User: The target is an invasion associated locus B family protein from Thiomicrospira microaerophila.

Target sequence: MQQAWLAPQLKKLAAISVISVFSLSSHATAQQPKIEQTHYQDWLLVCAEQQDSKQCQMMQTLSVEQGEQSQRVLQAIVTRNGEQRLLEISVPLGVDLRPGLLIQIDEGEVGSAPYLTCNANGCAAVIALDNKVWRQLRAGQKAKIGIRGLGQPENTLLQLSLKGFTAASNALIQN

Starting minibinder: MELTLEEMLEELKKKHPSKEEKYEVAQELFSLFQEFLEEKKKNGEDVDPTLTSIAKRQIISKLLEYINS

Predicted structure:
């Protein structure tokens, strides 16, 4: 999906570079889209607004320093589509997919989610956030994420901070 | 010839764009991706809303990194 969509879009982007000055004058009467960022402690709310629609997500990225480079090891994105709330967790390629992704909010129940898809950017698991889990996240301090490297005997445990989760989620609900 | 989004954004960074130019590119790319998704939906080609949502959120995250680079 991701790579296949990009090739046609690159051709459109190149054409738009030449034509977009004229097209914006004659076809795009709408206001320019805006991307806004707001920090809520350890969570970042990002909203993309175009005309009468606004799409927001709140996110946290964990990275480790490896020499002079910083490498992303986990990205968590929370979004809302109507009343549906989703937590998407992406991890680097090379994980053992079979155990799935493990998650534990504070000292609560350890849950698991299957990985849904992998692409060049990593493997993603998607967790539907029912009211119970939603309340746990909003009241919690941290979420432990367990991933298993392929061929490794033990899980790697990563921690998401829940500092600012409530404030960011309140803003997410308000659009 | 066929660049990934990340490779294209890395090439654009080398031109030392202004913050305004970065926002313009990011907004155009997001709009193009949304048009791509709408076109596939109209043609009945991609109907898995979960995968579509993951792709959209990943793209927003990459565009944000570019804006803040």
């Amino acid at each position: 999906m991701q790579q296949a969509w990009l090739a046609p879009q690159l051709k459109k982007l190149a054409a738009i570079s030449v034509i977009s000055v004229f097209s914006l004058s004659s076809h795009a009467t709408a206001q320019q889209p805006k991307i806004e960022q707001t920090h809520y402690q350890d969570w970042l709310l990002v909203c993309a607004e175009q005309q009468d629609s606004k799409q927001c997500q709140m996110m946290q990225t964990l990275s480790v320093e490896q020499g002079e480079q910083s490498q992303r090891v986990l990205q968590a994105i929370v979004t809302r589509n109507g009343e549906q709330r989703l937590l998407e967790i992406s991890v680097p390629l090379g994980v053992d997919l079979r155990p799935g992704l493990l998650i534990q909010i504070d000292e609560g129940e350890v849950g698991s989610a299957p990985y849904l898809t992998c692409n060049a950017n990593g493997c993603a698991a998607v967790i539907a956030l029912d009211n119970k889990v939603w309340r746990q996240l909003r009241a919690g301090q941290k979420a432990k994420i367990g991933i298993r490297g392929l061929g490794q005997p033990e899980n790697t445990l990563l921690q998401l901070s829940l500092k600012g989760f409530t404030a960011a989620s309140n803003a997410l609900i308000q659009n | 010839m066929e660049l990934t989004l990340e490779e294209m954004l890395e090439e654009l960074k080398k031109k030392h764009p202004s913050k305004e130019e970065k926002y313009e590119v990011a907004q155009e790319l997001f709009s193009l991706f949304q048009e791509f998704l709408e076109e596939k939906k109209k043609n009945g080609e991609d109907v898995d809303p979960t995968l579509t949502s993951i792709a959209k959120r990943q793209i927003i995250s990459k565009l944000l990194e570019y804006i803040n680079s």

Every structure and binding effect discussed here is computed rather than measured.

Binder L3, in a loop, grazes target L6 and L10. Would L3->K loosen or tighten the binder's hold on the target?

Model: Neither, by prediction, so the start remains the working design. K3 grazes target Q3 and L6, while binder L51 loses target T117. Position 3 seems peripheral.

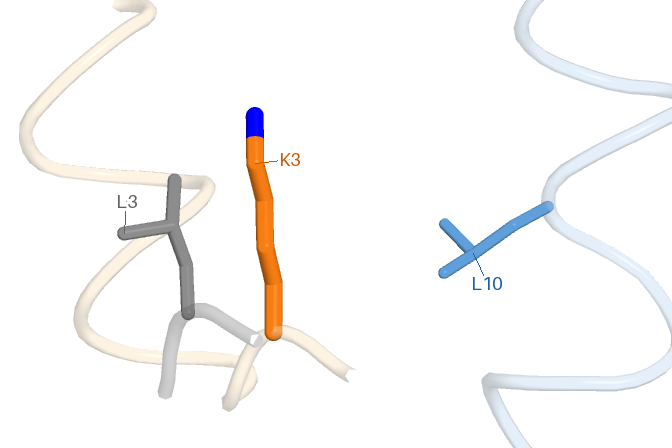
L3->K near target L10, with the old side chain gray, the new one orange and the target blue. In every panel, a dashed line is a polar contact in that particular model; the description keeps to bonds found in a majority of the models.

User: Binder Y23, in helix 2, rests against target I35. Which way does Y23->H shift affinity?

Model: Predicted affinity hardly moves, so Y23 stays. Histidine hydrogen-bonds to the backbone of target I35, perhaps compensating for the smaller ring.

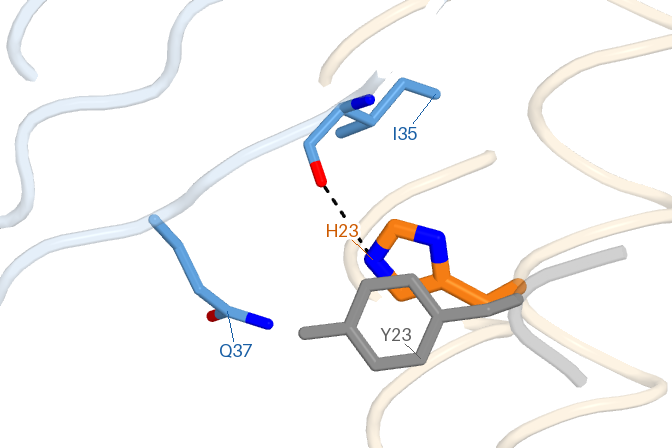
Y23->H beside target I35 and Q37.

User: Binder I60, in helix 3, contacts target V46 and Q57. Does I60->L cost any binding?

Model: No, predicted binding improves, and L60 enters the working design. Leucine keeps both contacts and adds target I35, suggesting its shape fits this largely nonpolar patch better. Binder Q27 gains a hydrogen bond to the target's I35 backbone and binder S31 meets target P33, though binder L32 loses target L13.

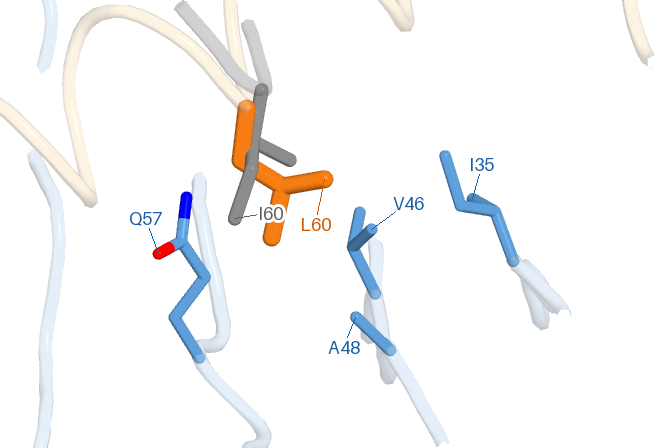
I60->L among target I35, V46, A48 and Q57.

User: Binder L5, in helix 1, lies against target W5, and its backbone hydrogen-bonds to target Q3. Is L5->S stronger, weaker or unchanged?

Model: Much weaker in the prediction, so L5 stays. No reliable bound structure emerges, but serine is probably too small and polar to cover the tryptophan.

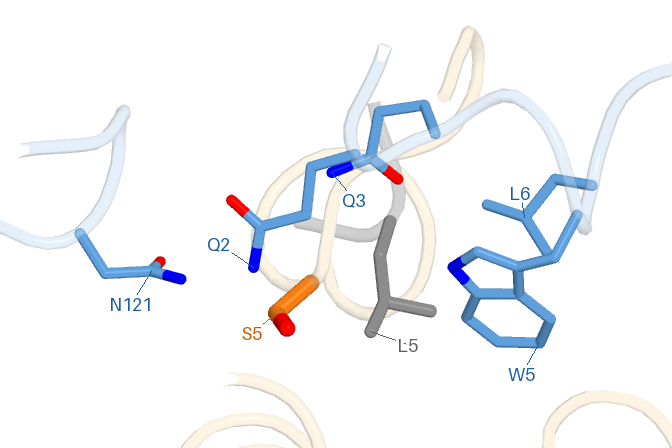
L5->S overlaid on the earlier pose, near target Q3, W5 and L6.

User: Binder N68, in helix 3, hydrogen-bonds to target Q37. Would N68->T help or hurt?

Model: It is predicted to hurt badly, so N68 stays. The binder's placement becomes uncertain; shorter, branched threonine may be unable to reach target Q37.

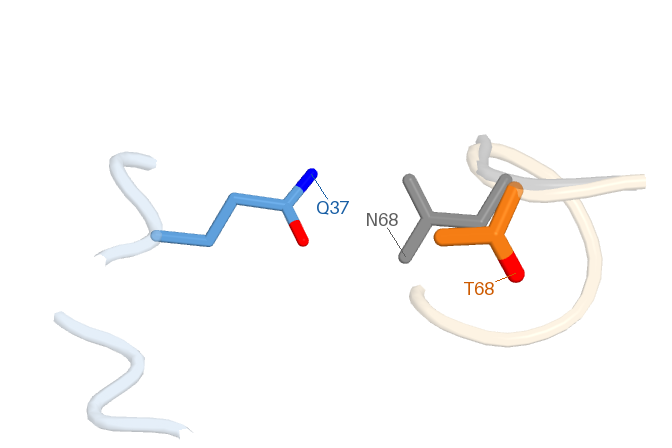
N68->T overlaid on the earlier pose, near target Q37.

User: Binder S61, in helix 3, hydrogen-bonds to target Q57. Where does S61->M send affinity?

Model: Sharply downward, as modelled, and S61 stays. There is no dependable pose, but methionine lacks the hydroxyl and may crowd the target's strands.

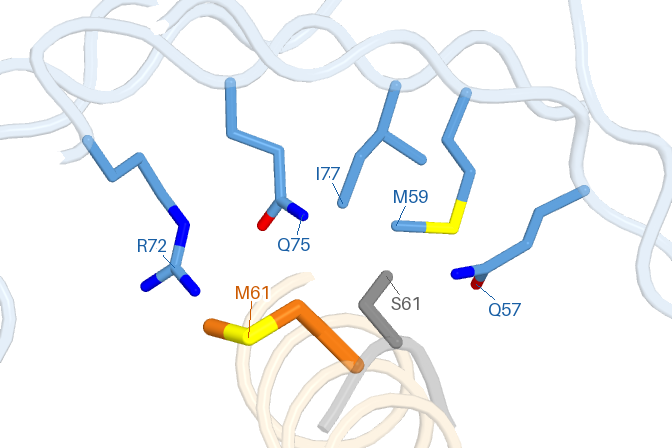
S61->M among target Q57, M59, R72 and Q75.

User: Binder F30, in helix 2, sits against target A48. Is there a cost to F30->I?

Model: Yes, predicted binding falls, so F30 stays. The complex is uncertain, though isoleucine plausibly cannot cover the surface around a small alanine as the flat ring does.

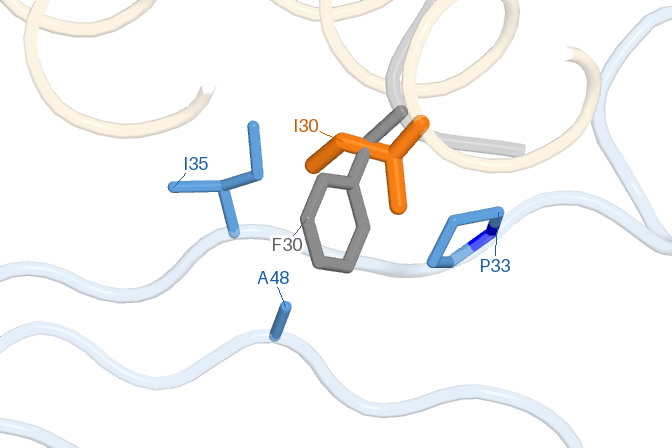
F30->I near target P33, I35 and A48.

User: Binder L60 touches target I35, V46 and Q57. How would you class L60->K: stronger, weaker or unchanged?

Model: Far weaker, by prediction, so L60 stays. No trustworthy pose results; burying a charge against nonpolar side chains is the likely penalty.

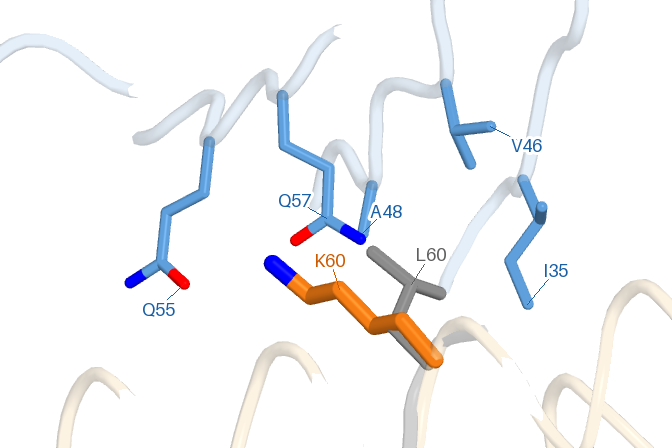
L60->K overlaid on the earlier pose, among target I35, V46 and Q57.

User: Binder F33, in helix 2, leans on target W5. Would F33->W weaken binding or strengthen it?

Model: Predicted binding is about the same, and F33 stays. Tryptophan still meets target W5, and binder Q27 picks up target Q32. Either aromatic ring apparently serves.

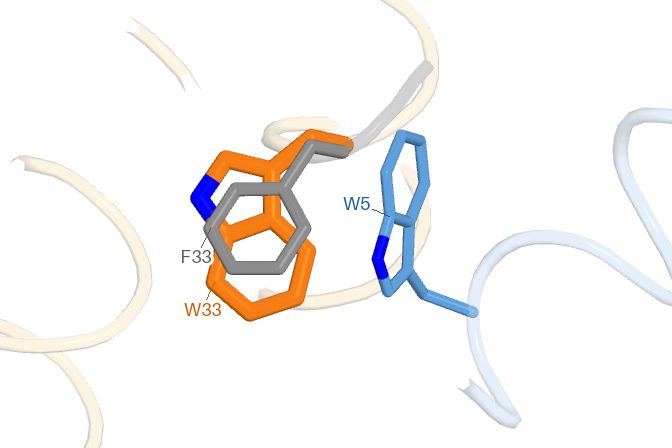
F33->W beside target W5.

User: In the working design, binder Y23 hydrogen-bonds to target Q37. Which direction does affinity take with Y23->F?

Model: Steeply downward in the prediction, so Y23 stays. The pose is unreliable, but phenylalanine removes only the hydroxyl. Since histidine is tolerated in the starting design, this position probably needs a ring that can hydrogen-bond.

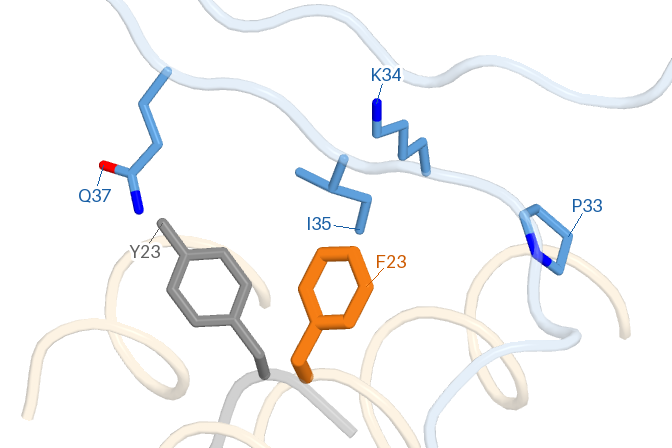
Y23->F near target P33, K34, I35 and Q37.

User: Binder E2, in a loop, brushes target Q3. Does E2->Q sacrifice anything?

Model: No, predicted binding holds, and E2 stays. Glutamine makes the same glancing contact, so the charge seems unimportant.

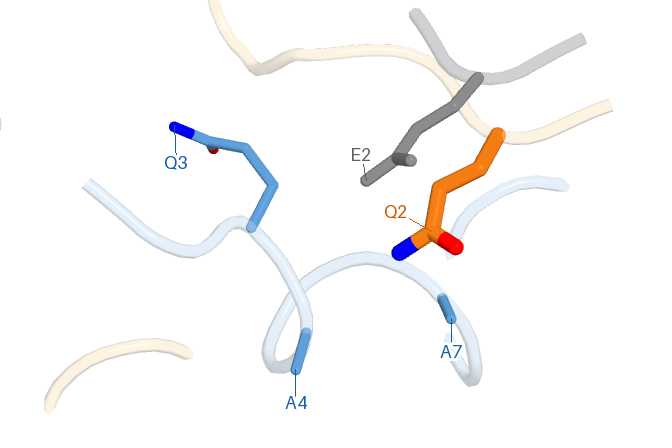
E2->Q near target Q3, A4 and A7.

User: Binder E65, in helix 3, forms a salt bridge with target R72. Stronger, weaker or unchanged with E65->D?

Model: Stronger, as computed, and D65 joins the working design. The salt bridge persists, so the contacts alone do not explain the gain. A shorter side chain may give up less freedom on pairing.

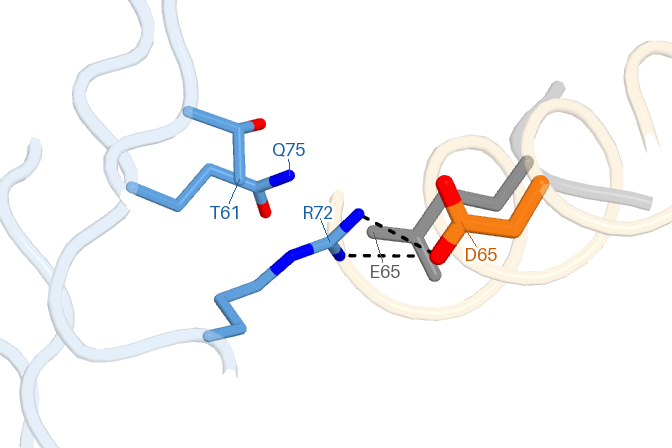
E65->D beside target T61, R72 and Q75.

User: Binder L60 still contacts target I35, V46 and Q57. Would the reversal L60->I now be better or worse?

Model: Worse, by prediction, so L60 stays. Isoleucine retains only target Q57. Binder Q58 also loses its hydrogen bond to target N119, although binder R57 gains packing against target E88. Branching next to the backbone seems to fit poorly here.

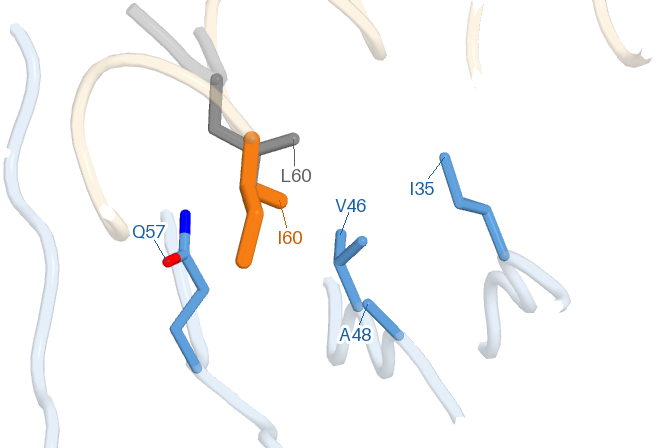
L60->I among target I35, V46, A48 and Q57.

User: Binder T50, in helix 3, skims target L116. How does T50->I move affinity?

Model: Downward, as modelled, so T50 stays. Isoleucine also just skims target L116, and binder K56 gains a hydrogen bond to target Q55. These contacts leave the decline unexplained.

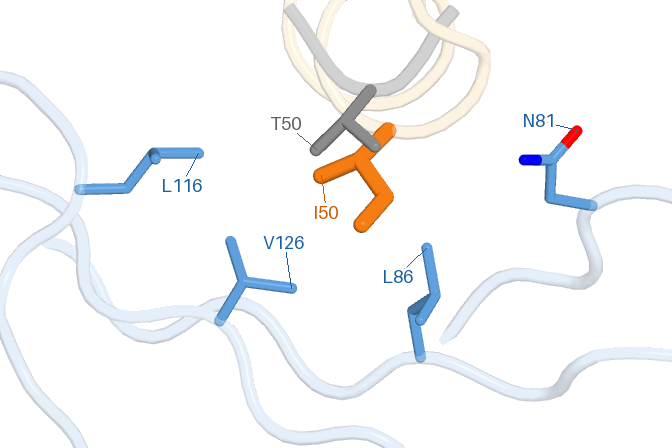
T50->I near target N81, L86, L116 and V126.

User: Binder Q27, in helix 2, lies along target P33, K34 and I35, hydrogen-bonding to the I35 backbone. Does Q27->E cost binding?

Model: No, it gains predicted binding, and the working design takes E27. Glutamate keeps those contacts and adds target Q32; its charge may suit nearby target K34, though no salt bridge appears. Binder K56 gains a hydrogen bond to target Q55, while binder T4 loses target Q3.

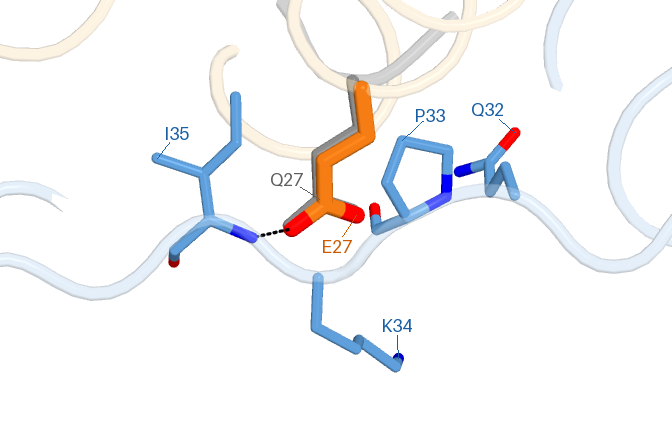
Q27->E alongside target Q32, P33, K34 and I35.

User: Binder F36, in helix 2, covers target A4 and W5. Does F36->Y count as stronger, weaker or unchanged?

Model: Essentially unchanged in the prediction, so F36 stays. Tyrosine loses target A4 but keeps W5, probably the more important partner.

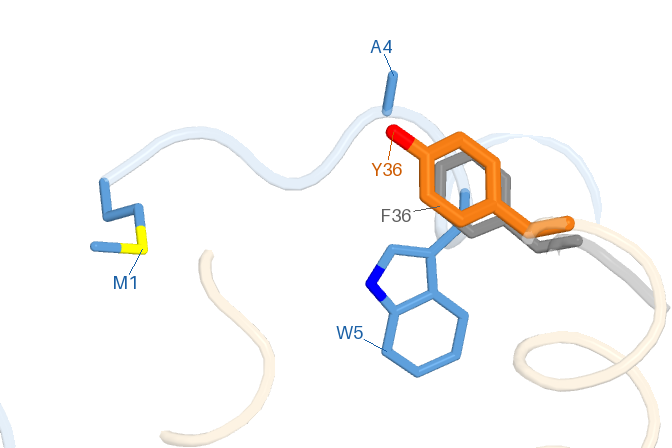
F36->Y near target M1, A4 and W5.

User: Binder L64, in helix 3, presses against target Q37, V46 and M59. Would L64->V improve or worsen binding?

Model: Predicted binding improves greatly, and V64 enters the working design. Valine touches only target V46, but binder L60 gains contacts with target I35 and A48, and binder R57 adds a backbone hydrogen bond to target Q57. The smaller residue may let the helix settle closer.

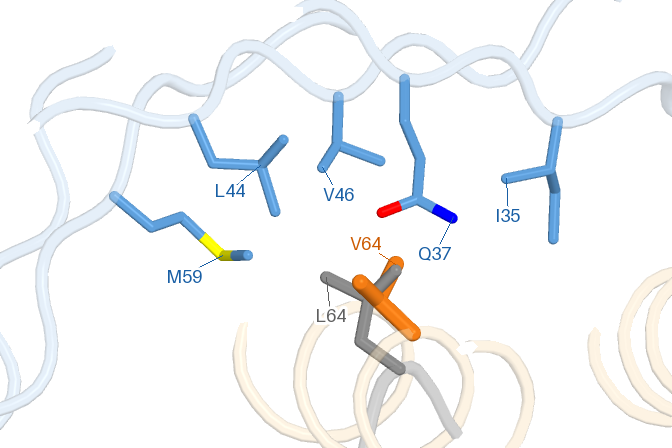
L64->V among target Q37, L44, V46 and M59.

User: Binder T50 still only grazes target L116. Does T50->V shift affinity up or down?

Model: Neither, by prediction, so T50 stays. Valine makes the same faint contact. It is close to threonine in size, which may be why it is tolerated where isoleucine is not.

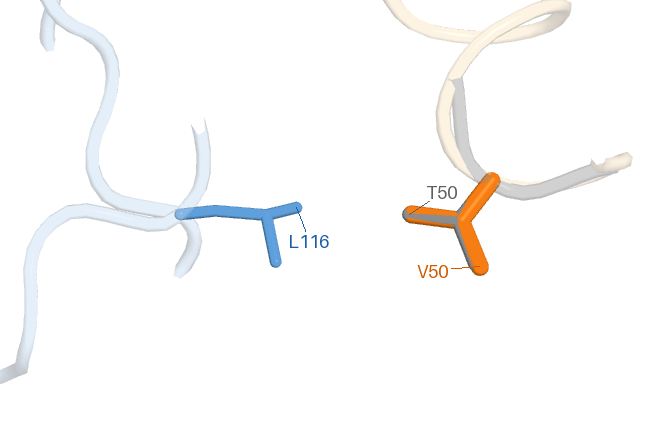
T50->V beside target L116.

User: Which design comes out best, and what does this target want?

Model: The best carries the changes I60->L, E65->D, Q27->E and L64->V, and is predicted to bind far better than the start.

Final sequence: MELTLEEMLEELKKKHPSKEEKYEVAEELFSLFQEFLEEKKKNGEDVDPTLTSIAKRQILSKLVDYINS

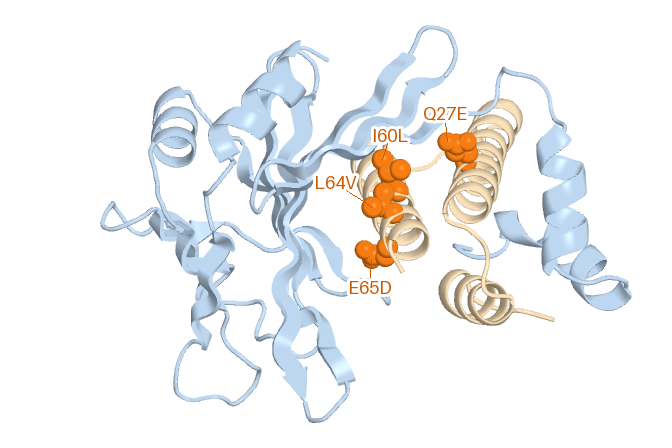
The final complex, with the target pale blue, the binder pale orange and the changed side chains as orange spheres.

The predictions favor a close fit of helix 3 against the target's strands: leucine at binder position 60 over target I35, V46 and A48, with compact valine at 64. Polar pairs surround this core. Binder R57 and D65 form salt bridges with target E88 and R72, while binder S61 and N68 hydrogen-bond to target Q75 and Q37 in the final model.

On helix 2, they favor a hydrogen-bonding ring at 23, glutamate at 27 and phenylalanine at 30. Target W5 draws nonpolar cover from binder L5 and the aromatics at 33 and 36, where other rings also serve.

They disfavor lysine or isoleucine at binder position 60, bulk at 61, leucine at 64, isoleucine at 30 or 50, a small polar residue at 5, and changes that endanger the hydrogen bonds at 23 and 68.